Biochemist: The target is a bacterial ChrR-like cupin domain-containing protein. Its site mixes small nonpolar side chains with an arginine and several polar groups. How does a helical minibinder cover the greasy parts while giving the polar ones suitable partners?

The target sequence is: MLSSSTLTDTREHSILNDGSKIVRCDLVPWTRLSAPGLEGISYKILNFDEDRGYMVLVNTFAPKARFAPHKHLAQVEVFMLEGSFFYDNGKVFANDYMAEAGGVTHAPATDEGALMLTILHGPLQILNEEGNVAATVGIDEMYELARANNAVAHLRRKYHRATSSPT

The 73-residue starting binder is: SNDDTEDALIKAATAVYKNKGLDAAYAFRDASLDKIQRMADAAGGAEGQRLQNLHDDLEANMKLLMAMLENLQ

In silico complex, binder last:
Amino acid sequence: MLSSSTLTDTREHSILNDGSKIVRCDLVPWTRLSAPGLEGISYKILNFDEDRGYMVLVNTFAPKARFAPHKHLAQVEVFMLEGSFFYDNGKVFANDYMAEAGGVTHAPATDEGALMLTILHGPLQILNEEGNVAATVGIDEMYELARANNAVAHLRRKYHRATSSPT
Amino acid sequence: SNDDTEDALIKAATAVYKNKGLDAAYAFRDASLDKIQRMADAAGGAEGQRLQNLHDDLEANMKLLMAMLENLQ
Repeated sequence: MLSSSTLTDTREHSILNDGSKIVRCDLVPWTRLSAPGLEGISYKILNFDEDRGYMVLVNTFAPKARFAPHKHLAQVEVFMLEGSFFYDNGKVFANDYMAEAGGVTHAPATDEGALMLTILHGPLQILNEEGNVAATVGIDEMYELARANNAVAHLRRKYHRATSSPT
Repeated sequence: SNDDTEDALIKAATAVYKNKGLDAAYAFRDASLDKIQRMADAAGGAEGQRLQNLHDDLEANMKLLMAMLENLQ
């Protein structure tokens, strides 16, 4: 009979002997964004798959946060954990699931704050006031920000890409 | 706090861009990061680590800010 009492009760990230991965989200520091249009947004990268091109996040949005207009190049799946999050055409609440269509542009927001699990199946493009691409954000960009925050101890990059030169 | 200092510096860099342009904003970034790094090196210990965390967080968010400012040109 399977019993929990025979397992070591570790509070650390682990890779099980079958290759399965456990991430202790409490041990992952938040990566905080402070650029205009991204104020009040923080994330933790839980996992990614560079071959399939998806990334799994926990996101938090401070009360009154407004996410700059952006376009997801592929589907985004959201499971709401706390609070609410609204778009110009709909609103999601805690315990809701949403599949955001790939290729749409939106500028979602929250009034009371939000916490969610997010799966990005491709990069997103942050847009400027003229509707042109200001930044493209994918696994490389999110990982480098998280690494600067010591938030990648549970992650392992498989591929190296050239990034913008420092300086 | 580190968060308050970072927010102030991001706002200041944005204002420098608006008033003096992109080259001045890059110069402001470099000067800010250099100053914090020197303070971190000089302080050492827990205060040095706090300042190193501030430097690293600011550098990451400044990278995104500068990319966005470049696309306003």

Structural biologist: We can compare variants with the template, meaning the best design so far. All structures here are computed, and every effect on binding is a judgment from a model's assessment of the interface, not a measurement. The binder meets the site with helices 1 and 3.

Biochemist: What does Ala67Thr do in helix 3?

Structural biologist: Computed binding goes up sharply, and this becomes the template. Alanine only grazes the target's Ala134, whereas threonine rests against Ala135 in the same strand. The larger, branched side chain probably fills a gap, although the binder's Asn61 loses its packing against target Ser34.

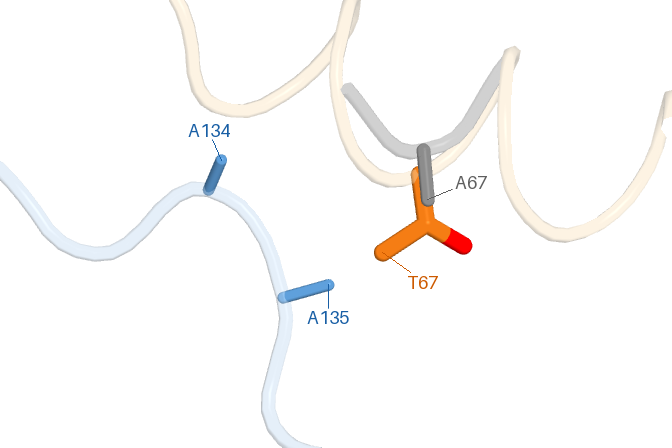
Ala67Thr beside target Ala134 and Ala135, with the old side chain gray, the new one orange and target residues blue. Throughout, dashed lines are the polar contacts of just the one model drawn; some don't hold up in repeat predictions, and the text doesn't count them.

Biochemist: And Asp57Gln, earlier in that helix?

Structural biologist: It comes out far ahead in the prediction and is kept. Both residues hydrogen-bond to the target's Asn149, but glutamine also packs against it. Extra reach, removal of the negative charge, or both could account for the gain.

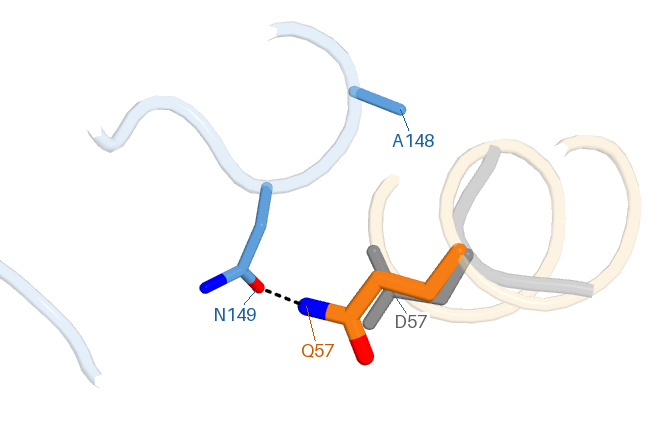
Asp57Gln near target Ala148 and Asn149.

Biochemist: How does Leu64Gly fare?

Structural biologist: It is a much poorer predicted binder, so leucine stays. Leu64 lies against the target's Ala35, and with glycine the binder cannot be placed reliably. Glycine removes a nonpolar side chain and tends to destabilize helices, so both packing and helix 3 itself may suffer.

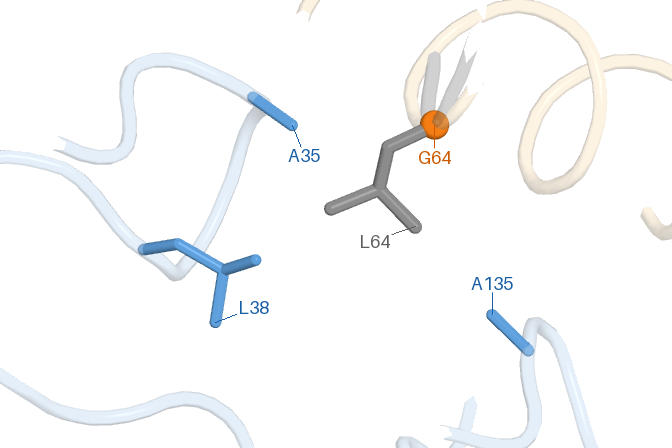
Leu64Gly laid onto the template's pose, near target Ala35, Leu38 and Ala135.

Biochemist: What about Leu72Ser, near the binder's C-terminus?

Structural biologist: Computed binding goes up, and serine joins the template. Leucine leans on the target's Asn128, which serine hardly reaches. A small polar residue may suit that polar loop better, but the contacts don't explain the gain, especially as binder Leu64 also loses its contact with target Ala35.

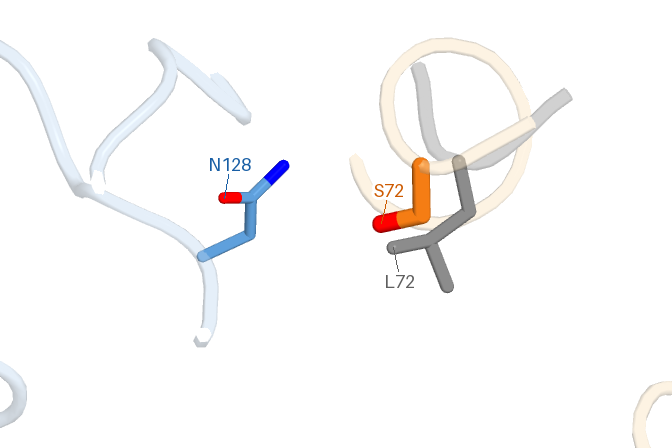
Leu72Ser next to target Asn128.

Biochemist: Over in helix 1, what happens with Asp7Glu?

Structural biologist: That variant comes out behind in the prediction. Aspartate forms a salt bridge with the target's Arg32, while glutamate finds no lasting partner. Their charge is the same, so the extra methylene seems to misplace the carboxylate in this template.

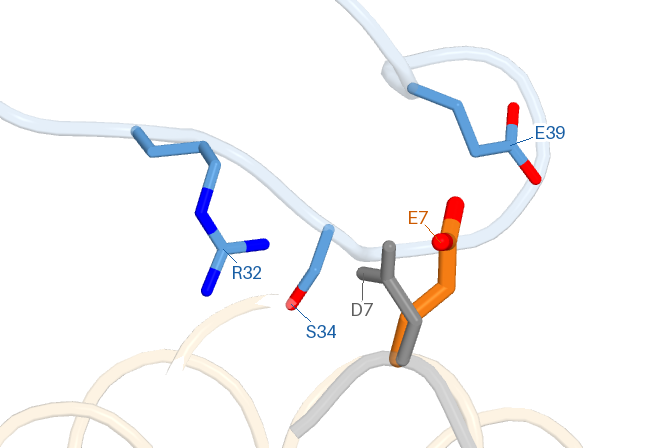
Asp7Glu with target Arg32, Ser34 and Glu39.

Biochemist: Asp56Lys reverses a charge on helix 3. What follows?

Structural biologist: Computed binding goes down, and aspartate stays. It only brushes the target's Ala148, whereas lysine hydrogen-bonds to target Asn150. The contacts leave the decline unexplained, though a surface hydrogen bond often adds little because it replaces one with water.

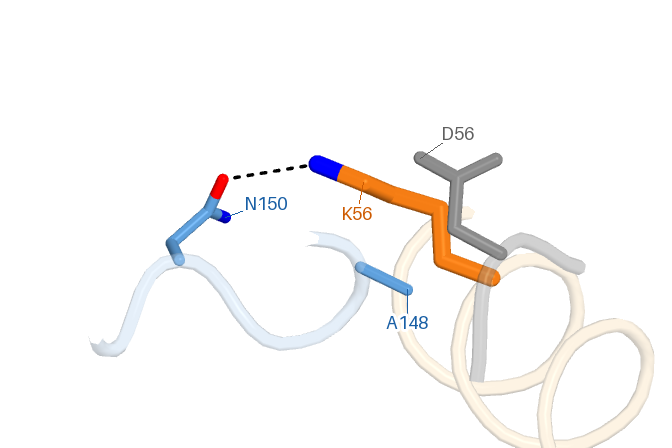
Asp56Lys near target Ala148 and Asn150.

Biochemist: What does an aromatic ring do, as in Met68Phe?

Structural biologist: This variant falls far behind in the prediction. Methionine, on helix 3, sits against the target's Ala134. Phenylalanine adds target Ala35, Leu38, Ile126 and Ala135, and binder Leu64 regains its Ala35 contact. Touching more residues need not mean fitting better, and the rigid ring may sit awkwardly where flexible methionine adapts.

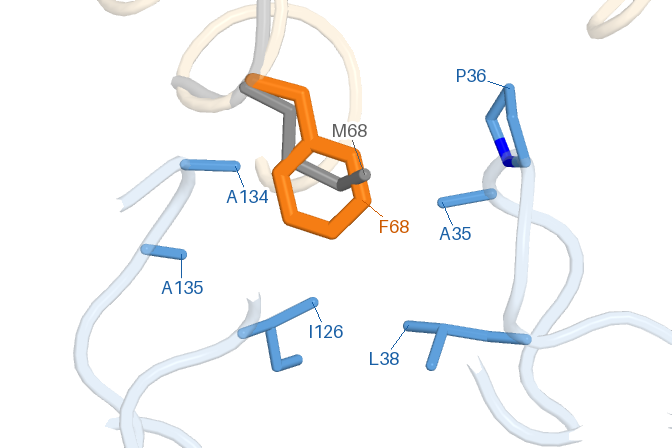
Met68Phe among target Ala35, Leu38, Ile126, Ala134 and Ala135.

Biochemist: How about Asp7Gln?

Structural biologist: It is a poorer predicted binder. The salt bridge to target Arg32 gives way to hydrogen bonds with that arginine and the backbone of target Ser34. The binder's Asn61 and Leu64 gain contacts, while its Glu6 stops packing against Ser34. These gains apparently do not make up for the lost charge pair.

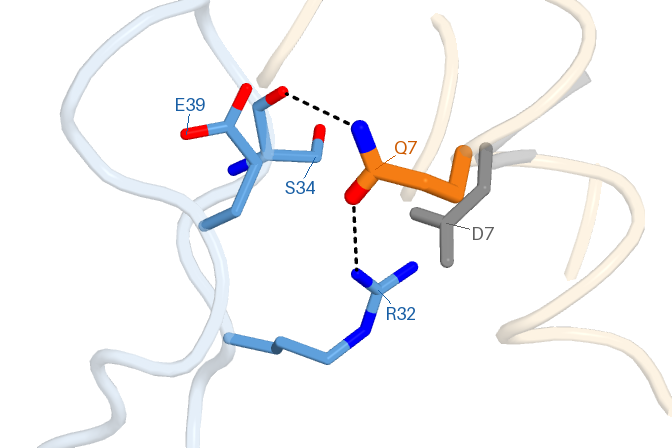
Asp7Gln with target Arg32, Ser34 and Glu39.

Biochemist: And Met68Tyr?

Structural biologist: Computed binding drops steeply, so methionine remains. Tyrosine keeps the contact with target Ala134 and adds Ile126 and Asn128, while packing shifts elsewhere along both binder helices. Since phenylalanine also fares badly, ring shape or bulk is a likelier cause than the hydroxyl.

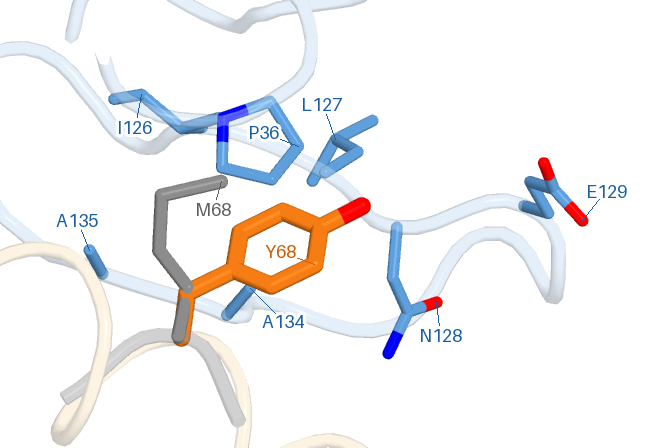
Met68Tyr among target residues including Ile126, Asn128 and Ala134.

Biochemist: What comes of Glu6Val + Asn61Gln, one on each contacting helix?

Structural biologist: The pair gives a better predicted binder, and both enter the template. Valine gives up glutamate's salt bridge to target Arg32 and hydrogen bond to Ser34, which it merely skims. Gln61 keeps asparagine's hydrogen bonds to the backbone of those residues and also reaches target Leu145. Meanwhile, the binder's Asp4 takes over from its Asp3 in pairing with Arg32, its Asp7 bonds to Ser34, and its Leu64 meets target Ala35 again. Neither substitution can be credited alone.

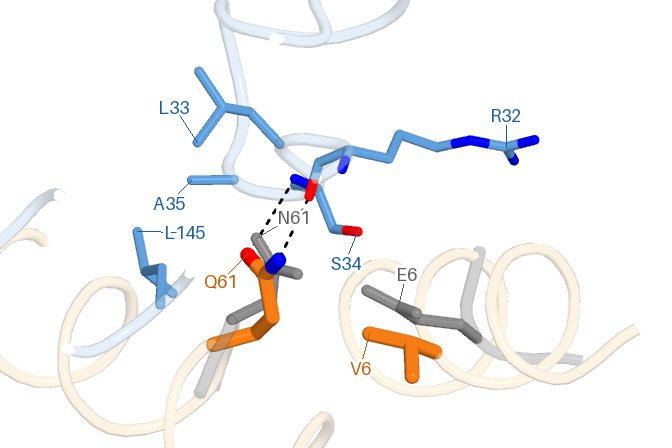
Glu6Val + Asn61Gln with target Arg32, Leu33, Ser34, Ala35 and Leu145.

Biochemist: Where does Gln57Glu land?

Structural biologist: Behind the template in the prediction. Glutamine's hydrogen bond to target Asn149 disappears, leaving glutamate in faint contact with it and Ala148. Glutamate has similar reach, and aspartate also trails glutamine, which suggests that the neutral amide matters beyond length alone.

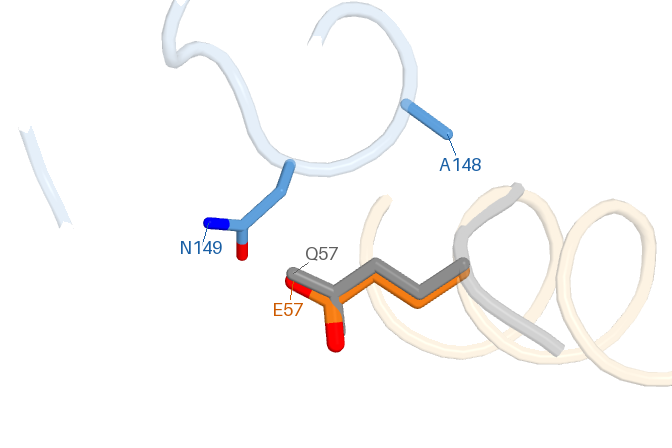
Gln57Glu near target Ala148 and Asn149.

Biochemist: What about Val6His + Asn71Thr?

Structural biologist: Computed binding goes down a long way, and neither is kept. Histidine hydrogen-bonds to target Ser34, which valine scarcely meets. Threonine, late in helix 3, preserves asparagine's packing and backbone hydrogen bond at target Ala134, and its own backbone bonds to target Asn128. Elsewhere, the binder's Asp4, Asp7 and Leu64 lose contacts while its Asp3 and Gln61 gain them. That rearrangement may be costly, but the two substitutions' effects cannot be separated.

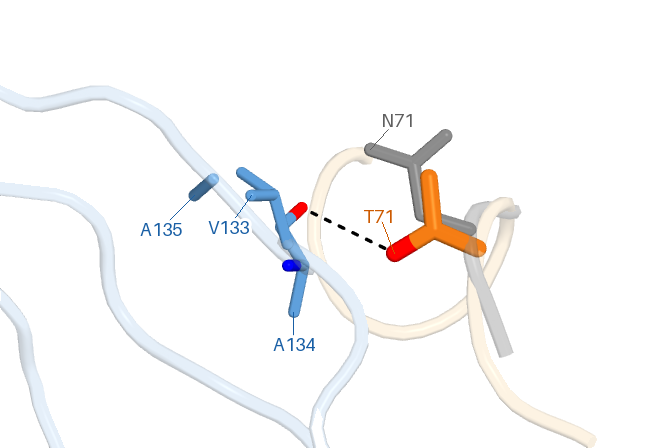
Asn71Thr beside target Val133, Ala134 and Ala135.

Biochemist: How does Gln61Asp compare?

Structural biologist: It is a far poorer predicted binder. Glutamine bonds to the backbone of target Arg32 and Ser34 and lies against Leu145, while aspartate makes only glancing contacts. Binder Gln57 also loses its bond to target Asn149. Asparagine makes those backbone bonds at aspartate's length, so the likely problem is exchanging an amide, which can donate hydrogen bonds, for a carboxylate, which cannot.

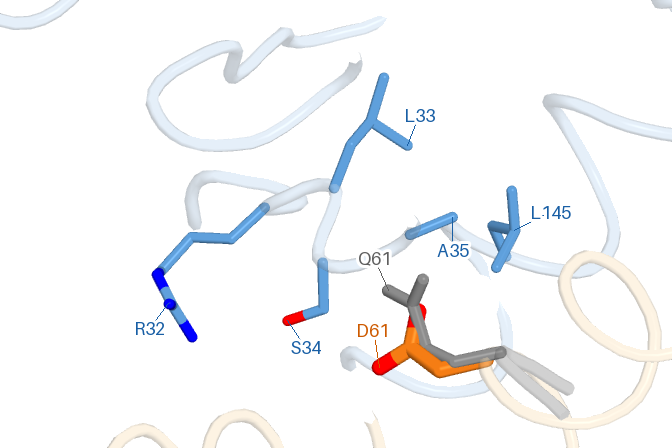
Gln61Asp with target Arg32, Leu33, Ser34, Ala35 and Leu145.

Biochemist: And Asn71Tyr?

Structural biologist: It comes out behind in the prediction. Tyrosine spreads over the target's Asn132, Val133 and Ala134 but lacks asparagine's hydrogen bond to the Ala134 backbone, and binder Met68 loses its packing there. The broader contact seems a poor trade for those interactions.

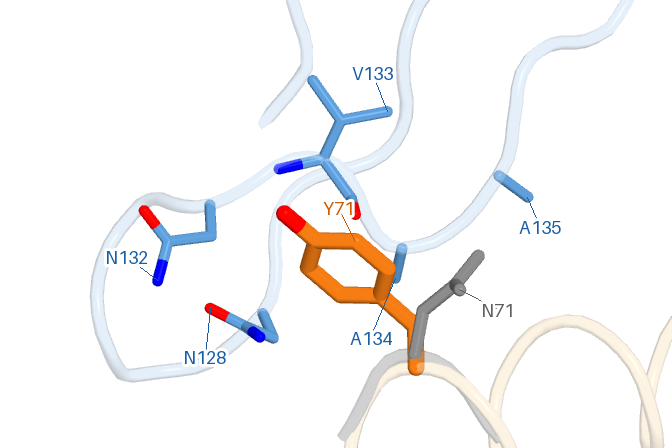
Asn71Tyr near target residues including Asn132, Val133 and Ala134.

Biochemist: What does Asp7Glu do on the current template?

Structural biologist: Computed binding is essentially unchanged, and aspartate stays. This time glutamate holds the salt bridge to target Arg32, though it drops the hydrogen bond to Ser34. On the earlier template it loses that bridge, so its effect appears to depend on whether the surroundings let the charges pair.

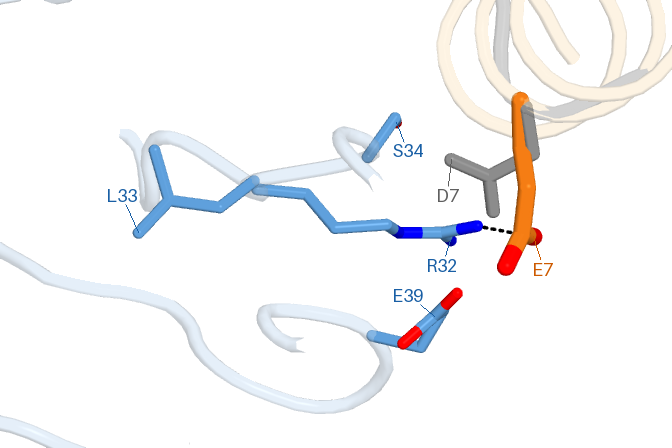
Asp7Glu with target Arg32, Leu33, Ser34 and Glu39.

Biochemist: What about Asp4Trp, near the start of helix 1?

Structural biologist: The result is a poorer predicted binder. Aspartate pairs with target Arg32, whereas tryptophan makes no consistent contact, and binder Asp3 no longer rests on that arginine. Losing an acid beside the positive charge is the plausible cost.

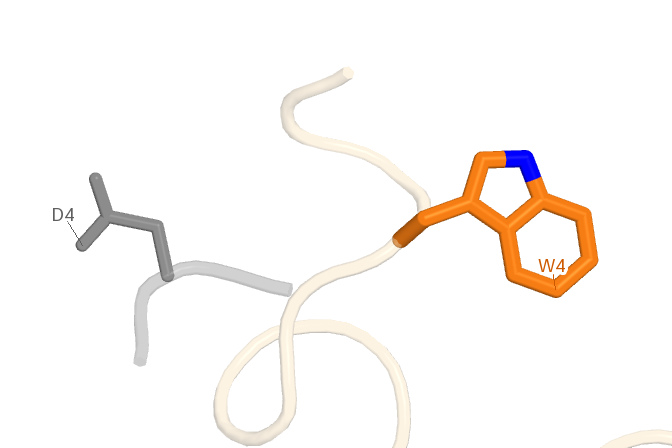
Asp4Trp, with the template binder laid onto the variant's pose.

Biochemist: And Asp3Glu + Val6Ser, in the same helix?

Structural biologist: Computed binding goes down, so the template stands. Glutamate lies against target Arg32 as aspartate does, and serine loses valine's already marginal contact with target Ser34. Such small differences don't explain the decline or show which substitution causes it.

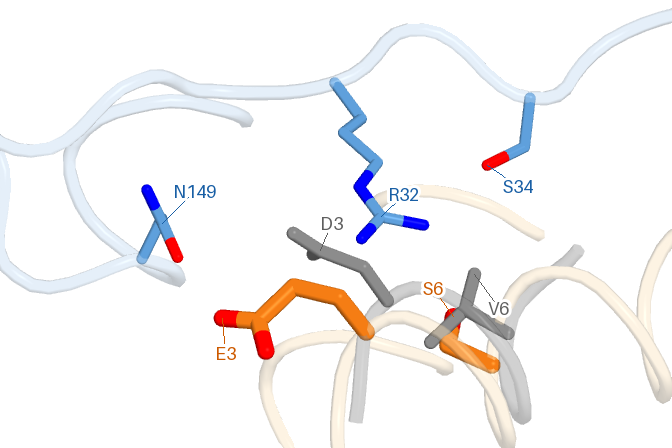
Asp3Glu + Val6Ser with target Arg32, Ser34 and Asn149.

Biochemist: Which design is best overall?

Structural biologist: The one carrying Glu6Val + Asp57Gln + Asn61Gln + Ala67Thr + Leu72Ser. It comes out far ahead of the start in the prediction, with a confidently modelled interface.

Its sequence is: SNDDTVDALIKAATAVYKNKGLDAAYAFRDASLDKIQRMADAAGGAEGQRLQNLHDQLEAQMKLLMTMLENSQ

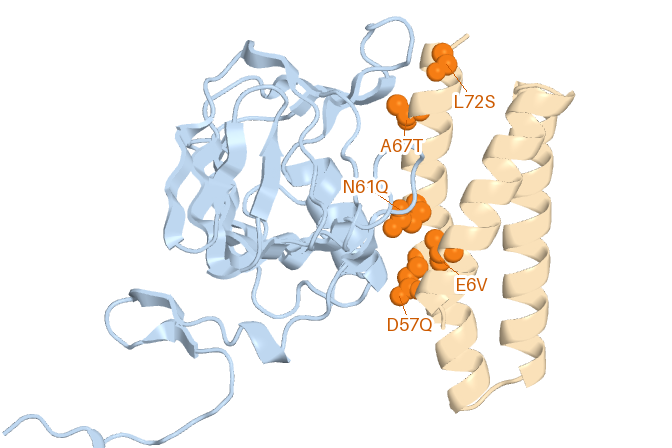
The whole final complex, with the target pale blue, the binder pale orange and side chains that differ from the start as orange spheres.

Biochemist: So what does this target want from a binder?

Structural biologist: On helix 1, the predictions favor acids at positions 4 and 7 that can pair with the target's Arg32. On helix 3, they favor neutral amides: Gln57 for target Asn149, Gln61 for the backbone of target Arg32 and Ser34, and Asn71 for the backbone of target Ala134.

Between those polar anchors, they favor nonaromatic packing, with binder Leu64 against target Ala35, Thr67 against Ala135, and flexible Met68 against Ala35 and Ala134. The binder's Ile10, Thr14, Ala60 and Leu65 add to the modelled surface, though no variant tests them. At the binder's edges, serine is preferred to leucine at 72, and aspartate to lysine at 56.

The predictions argue against glycine at binder position 64, acids at 57 or 61, glutamine at 7, and the aromatic rings tried at 4, 68 and 71. They favor side chains of matching shape and polarity, even over ones that touch more of the target.